The target is a PTS EIIB type-2 domain-containing protein from Bacillota.

Target sequence: MYNILSICGSGIATSTLVAERLKDGLEELGITELNIQEANVSEAGGLIQNNPPDIIIHTTSLESVNTKDIPSFDAVPILMNINTEPLYEQIAEVLKKK

Starting minibinder: SRDVLEEIKEAAREATREARRELREEKEKMSKKDYRKELELAITEKVLEYLKRRYKNMDDLRYAVEIFEENEEDILDEVINQ

In silico complex, binder last:
């Protein structure tokens, strides 16, 4: 089971869309045991501290978030469905090393 | 930022008309809560497609997406409840 923290703005619909697309993309690469937790920036630091994820994806700036060197990926391409295949492959590669 | 936000609101109004048309049959098959959720997702997807066509520069696109995300709940409430 891989744990992914998705840090988006305050919007539920964009966060849902990112999570759905990421699940679909990783599933095509054979990664199906996923837990994606969605959070806004204000929640993120506490969640990372209390239950560090395997990776972080984000559509917003992480300048105010202590990511504790957890691998982090820009999810705007996922949200916009632009050139997502290399990103999914990169994420899958990082997850498989866990 | 004010000009981008107003552009997004206009796109959201048009997206709402389109999404309601596309989900016409689904509206009768699901709860009001589930329909609202499907409508929000459909509008959001259409707005993001509009932004992708409108902003070819990635920095401009990121900014527009940020503005939409910061205002998403208010925008969706406005266009769905009108």
């Amino acid at each position: 089971m891989y744990n992914i923290l998705s840090i988006c703005g305050s919007g539920i619909a964009t966060s849902t869309l990112v999570a759905e697309r990421l699940k679909d993309g990783l599933e095509e690469l054979g990664i199906t045991e996923l837990n994606i937790q969605e959070a806004n920036v204000s929640e993120a630091g506490g969640l990372i501290q209390n239950n560090p994820p395997d990776i972080i994806i984000h559509t917003t700036s992480l300048e105010s978030v202590n990511t504790k060197d957890i691998p982090s990926f820009d999810a705007v391409p996922i949200l916009m469905n632009i050139n997502t295949e290399p990103l999914y492959e990169q994420i899958a590669e990082v997850l498989k090393k866990k | 930022s004010r000009d981008v936000l107003e552009e997004i609101k206009e796109a959201a109004r048009e997206a709402t008309r389109e999404a309601r048309r596309e989900l016409r049959e689904e509206k009768e098959k699901m709860s009001k809560k589930d329909y609202r959720k499907e409508l929000e997702l459909a509008i959001t997807e259409k707005v993001l497609e509009y932004l992708k066509r409108r902003y070819k520069n990635m920095d401009d696109l990121r900014y527009a997406v940020e503005i939409f995300e910061e205002n998403e709940e208010d925008i969706l409430d406005e266009v769905i409840n009108q």

All structures, and all effects on binding, are computed rather than measured.

## Step 1

K52L+M58W+E72F is predicted to diminish binding. Binder Glu72 hydrogen-bonds to the backbone of target Ile12, Ala13 and Thr14, which phenylalanine cannot do, and Leu52 gives up a hydrogen bond to the target's Met80 backbone. These losses probably outweigh the wider packing of binder Trp58. The starting design remains the template, the best design so far, on which each step builds.

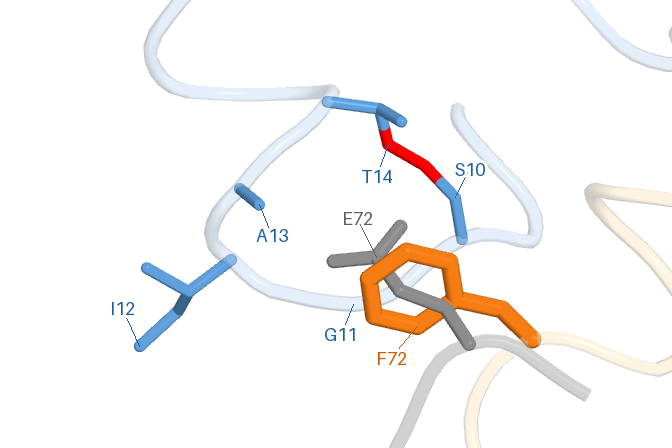
E72F beside target Ser10 to Thr14, with the old side chain gray, the new one orange and target residues blue. The close-ups each come from a single predicted structure, whose polar contacts are dashed; the text counts only contacts that most of the models share.

## Step 2

With T44H+L48V+E69L+E72W, computed binding is about unchanged, and the template stays. Both binder glutamates lose their hydrogen bonds, and Val48 hardly reaches target Leu79 and Met80. Binder His44 may compensate by hydrogen-bonding to target Thr14 and extending to Leu17 and Leu79.

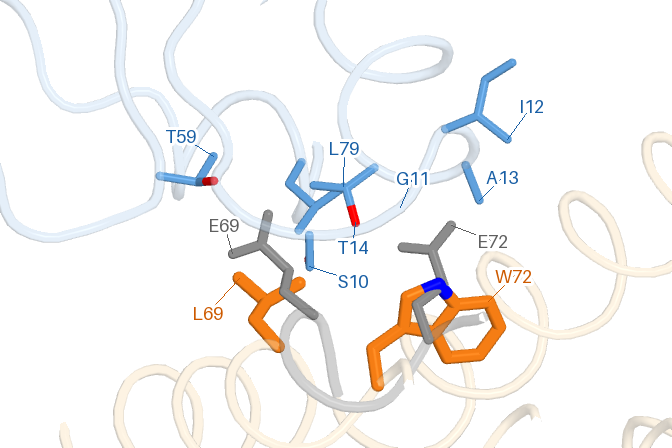
E69L+E72W with target Ser10 to Thr14, Thr59 and Leu79.

## Step 3

E6R+T44H is computed to be unfavorable. Binder position 6 makes no lasting contact. His44 again bonds to target Thr14, but binder Glu72 loses hydrogen bonds to that side chain and the target's Ala13 backbone, suggesting that histidine competes with the glutamate.

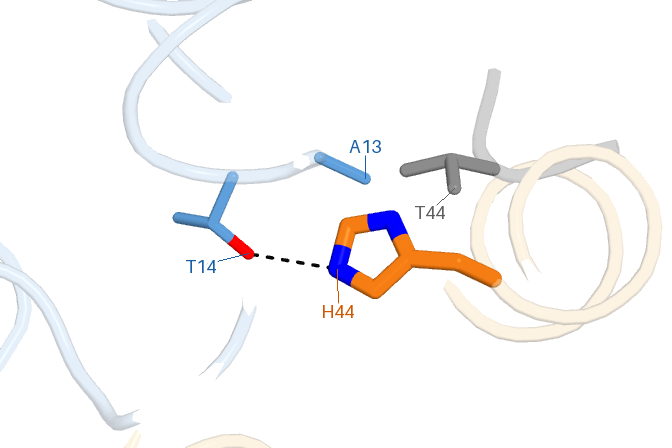
T44H beside target Ala13 and Thr14.

## Step 4

R62N+E69Q leaves predicted binding about level and is not kept. Binder Asn62 forfeits the salt bridge to target Asp74. Gln69 leaves target Gly9, but still bonds to Thr59 and now lies against Leu79. Either the bridge matters little or glutamine offsets its loss.

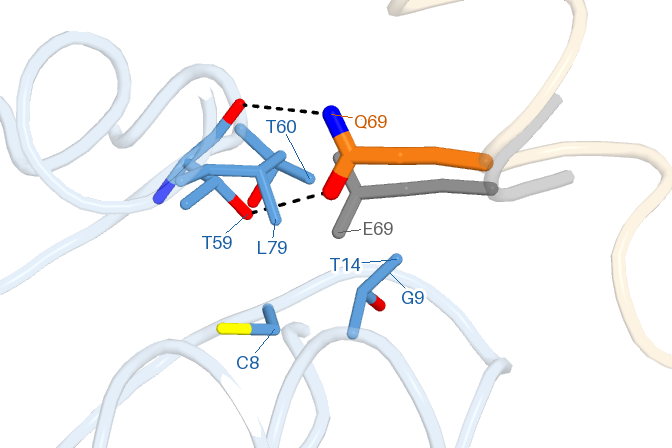
E69Q near target Gly9, Thr59 and Leu79.

## Step 5

E40D+E69Q+E70A is predicted to boost binding and becomes the template. Binder Gln69 trades a hydrogen bond to the target's Gly9 backbone for one to the Thr59 backbone, while still bonding to that threonine's side chain. An amide can donate hydrogen bonds as well as accept them, which may suit this loop. Binder positions 40 and 70 have little contact, though either could contribute.

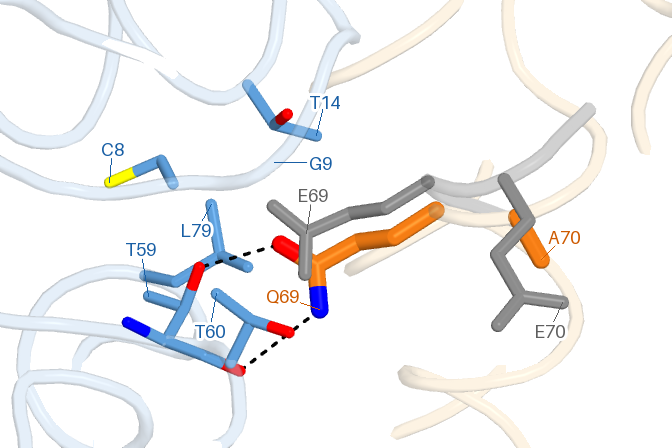
E69Q+E70A near target Gly9, Thr59 and Thr60.

## Step 6

Computed binding goes down sharply with K52F+F68S+E72Y. The binder cannot be placed reliably, so its new contacts are unknown. Removing the hydrogen-bonding side chains of binder Lys52 and Glu72, plus the Phe68 ring that rests on target Thr14, is a plausible cause.

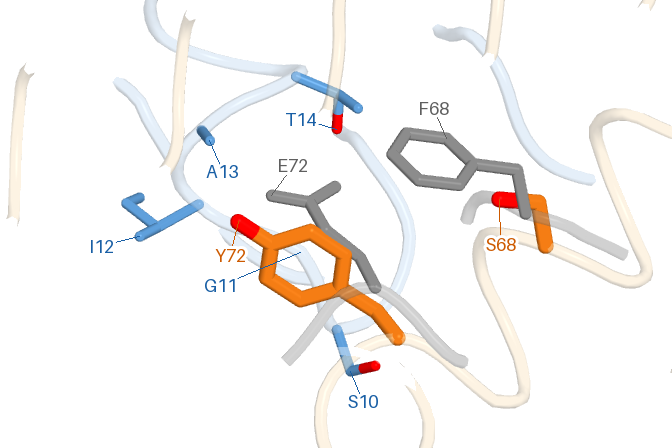
F68S+E72Y with target Ser10 to Thr14.

## Step 7

T44G+E72N is computed to be strongly unfavorable. In the template, both binder positions sit against target Ala13 and Thr14. Glycine has no side chain to pack there, and the shorter, neutral Asn72 makes none of glutamate's hydrogen bonds. Binder Phe68 also leaves target Thr14, so the hold on this patch appears largely gone.

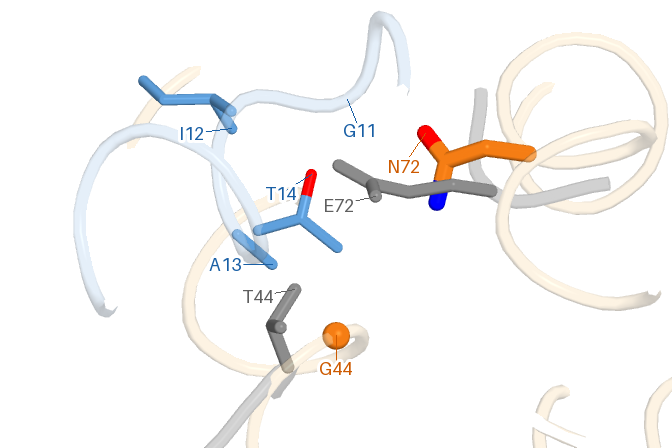
T44G+E72N beside target Gly11 to Thr14.

## Step 8

Computed binding goes up with K37R+T44V+K56P+E66D, and all four substitutions carry forward. Binder Arg37 forms a salt bridge with target Glu20, where lysine has no stable contact. Val44 retains threonine's packing on target Ala13 and Thr14 with a more hydrophobic surface, while binder Pro56 and Asp66 contact little or nothing. The bridge may explain the gain, despite some lost contacts at binder Phe68 and Glu72, but it is not tested alone.

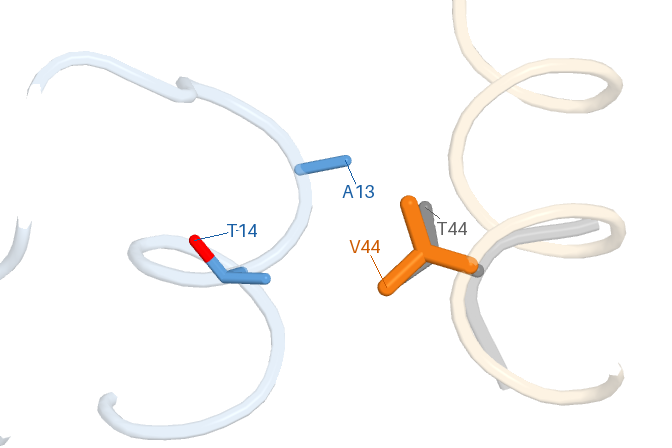
T44V beside target Ala13 and Thr14.

## Step 9

R62T+E73K is predicted to diminish binding. Binder Thr62 loses arginine's salt bridge to target Asp74 and its packing on Val76, whereas Lys73 loses only a glancing contact with target Ser10. Since step 4 tolerates losing the bridge, threonine itself or the charge reversal may share responsibility.

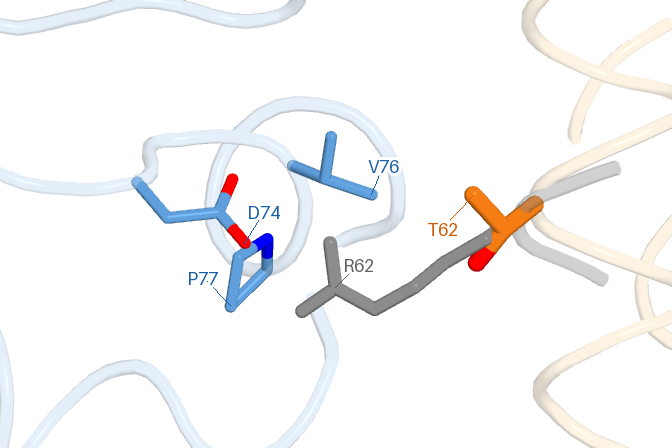
R62T with target Asp74, Val76 and Pro77.

## Step 10

L41F+E45F+F68Y+E73D is computed to be unfavorable. Binder Phe41 misses leucine's contact with target Thr16, and Phe45 cannot pair with target Arg21. The bridge from binder Arg37 to target Glu20 also breaks, while binder Tyr68 and Asp73 remain peripheral. Bulky rings may fit poorly along this target helix.

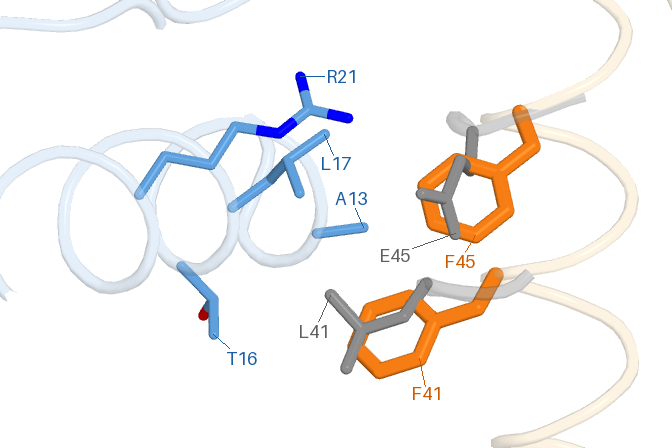
L41F+E45F with target Ala13, Thr16, Leu17 and Arg21.

## Step 11

With D40E+V44H+A70E, computed binding goes down steeply. Binder His44 adds a hydrogen bond to target Thr14, but binder Glu72 stops packing there, again suggesting competition. The other substitutions undo part of step 5 at positions with little contact. These modest shifts do not explain so large a drop.

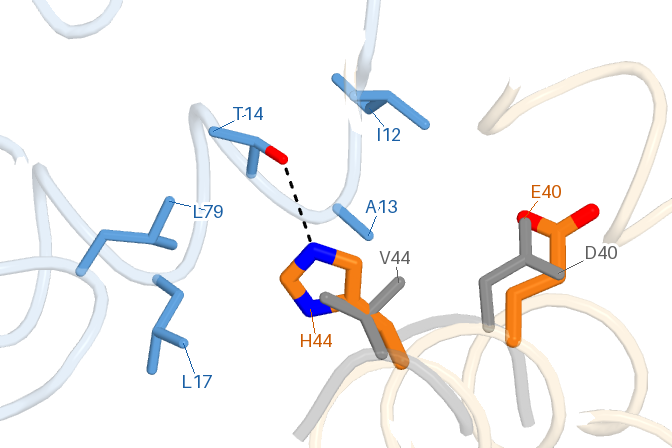
D40E+V44H near target Ile12, Ala13 and Thr14.

## Step 12

L48F+E72P is predicted to diminish binding greatly. Binder Phe48 keeps contact with target Leu79 but not Met80. Pro72 touches only target Gly11, loses all of glutamate's hydrogen bonds and may also distort the binder's third helix.

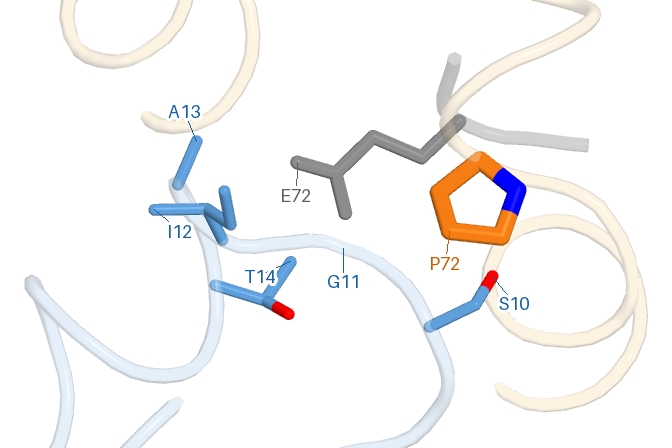
E72P beside target Ser10 to Thr14.

## Step 13

Computed binding goes down with E45D+F68L+E72N. Binder Asp45 preserves the salt bridge to target Arg21, and Leu68 gives up only a faint contact. Asn72 rests on target Gly11 and Thr14 without hydrogen bonds, the likeliest cost, although binder Leu48 also slips off target Met80.

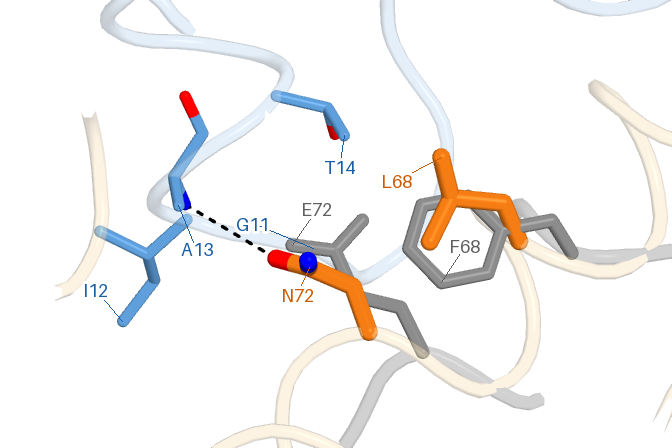
F68L+E72N beside target Gly11 to Thr14.

## Step 14

E45K+L51M+K52A+Q69E is computed to be unfavorable. Binder Lys45 exchanges the bridge to target Arg21 for packing on Leu17, and Met51 only grazes target Met80. Ala52 loses the hydrogen bond to the target's Met80 backbone and most contact with Ile82. Glu69 turns from the target's Thr59 backbone toward Gly9 and Ser10. Any of these losses could matter.

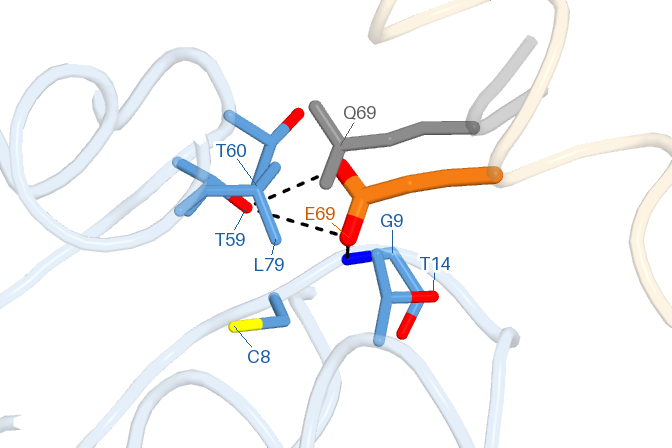
Q69E near target Gly9, Thr14 and Thr59.

## Step 15

L48I+M58V+Q69Y is predicted to diminish binding severely. Binder Ile48 loses target Met80, and Val58 loses a marginal contact with target Val76. Tyr69 packs against target Cys8, Gly9, Thr14 and Thr59, bonding to the backbone of Gly9 instead of Thr59. The ring may be too bulky here, but the contacts alone do not account for the size of the decline.

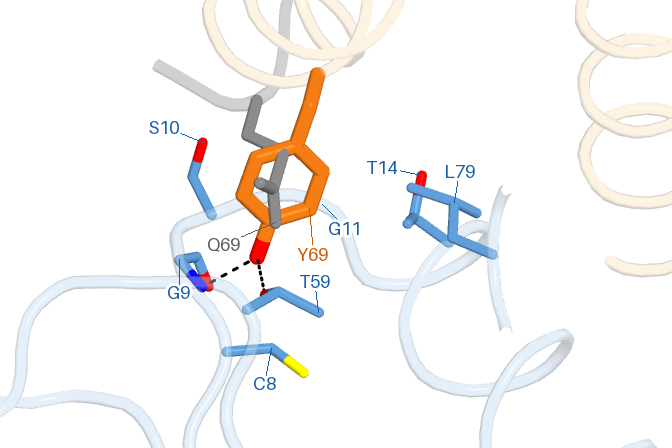
Q69Y with target Cys8 to Gly11, Thr14 and Thr59.

## Step 16

E45Q+L61V+R62N+Q69W is computed to be highly unfavorable, and no dependable model of the complex emerges. The substitutions remove the charges paired with target Arg21 and Asp74, shorten a side chain lying on target Met80, and replace the amide bonded to target Thr59 with a large ring. Their effects cannot be separated.

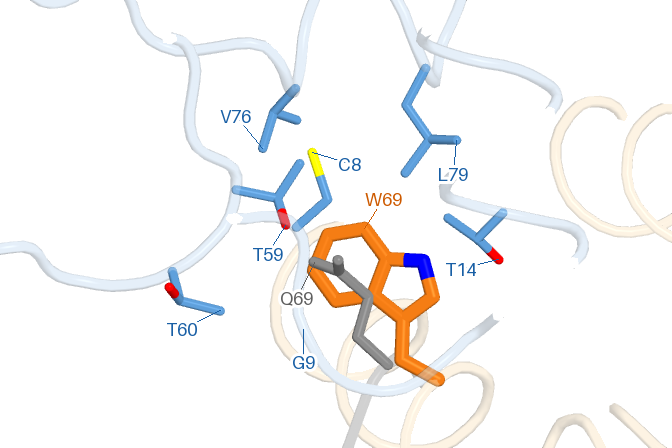
Q69W near target Gly9, Thr59, Val76 and Leu79.

## Step 17

E45K+V79A is predicted to boost binding and becomes the template. Binder Lys45 again abandons target Arg21 for Leu17. Binder Leu41 now joins it there, and binder Lys52 adds packing on target Met80. Covering these hydrophobic residues may be worth more than the salt bridge, and step 14's decline probably stems from its other substitutions. Binder position 79 has no lasting contact before or after, but could act indirectly.

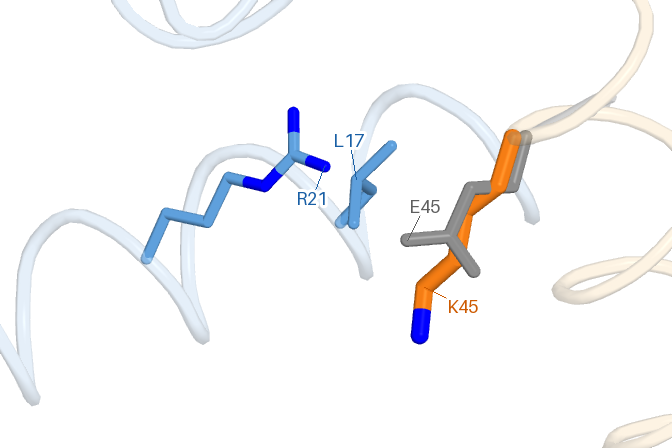
E45K with target Leu17 and Arg21.

## The resulting design

Step 17 gives the best design, predicted to bind far better than the start. It carries K37R+E40D+T44V+E45K+K56P+E66D+E69Q+E70A+V79A.

Final sequence: SRDVLEEIKEAAREATREARRELREEKEKMSKKDYRRELDLAIVKKVLEYLKRRYPNMDDLRYAVDIFQANEEDILDEAINQ

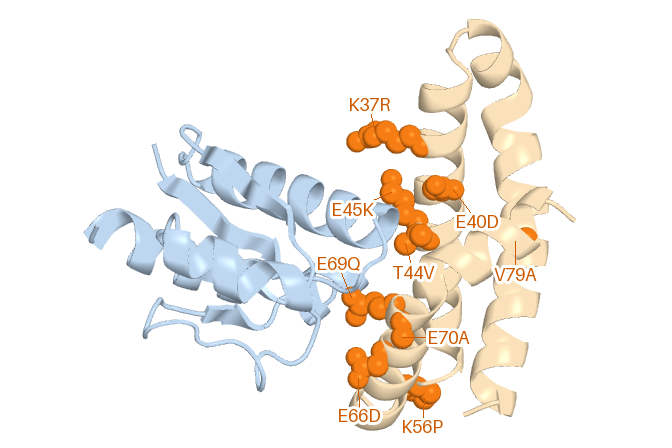
The final complex, with the target pale blue, the binder pale orange and side chains that differ from the start as orange spheres.

## What the target wants

Substitutions always come in groups here, so preferences at single positions are inferred.

The predictions favor glutamate at binder position 72, hydrogen-bonded to the backbone around target Ala13 and Thr14, where the start of a helix suits a negative charge. They also favor binder Gln69 against target Thr59, and binder Arg37 and, less certainly, Arg62 opposite target Glu20 and Asp74.

Elsewhere they favor aliphatic packing. Binder Leu41, Val44 and Lys45 together cover target Ala13, Thr16 and Leu17. Binder Leu48, Leu61 and Val65 gather around target Met80, with binder Lys52 bonding to its backbone.

The predictions argue against replacing binder Glu72 or Leu48, or placing histidine at 44; only step 2, which combines these changes, breaks even. They also disfavor designs that replace binder Lys52 or put aromatic rings at binder positions 41, 45 or 69.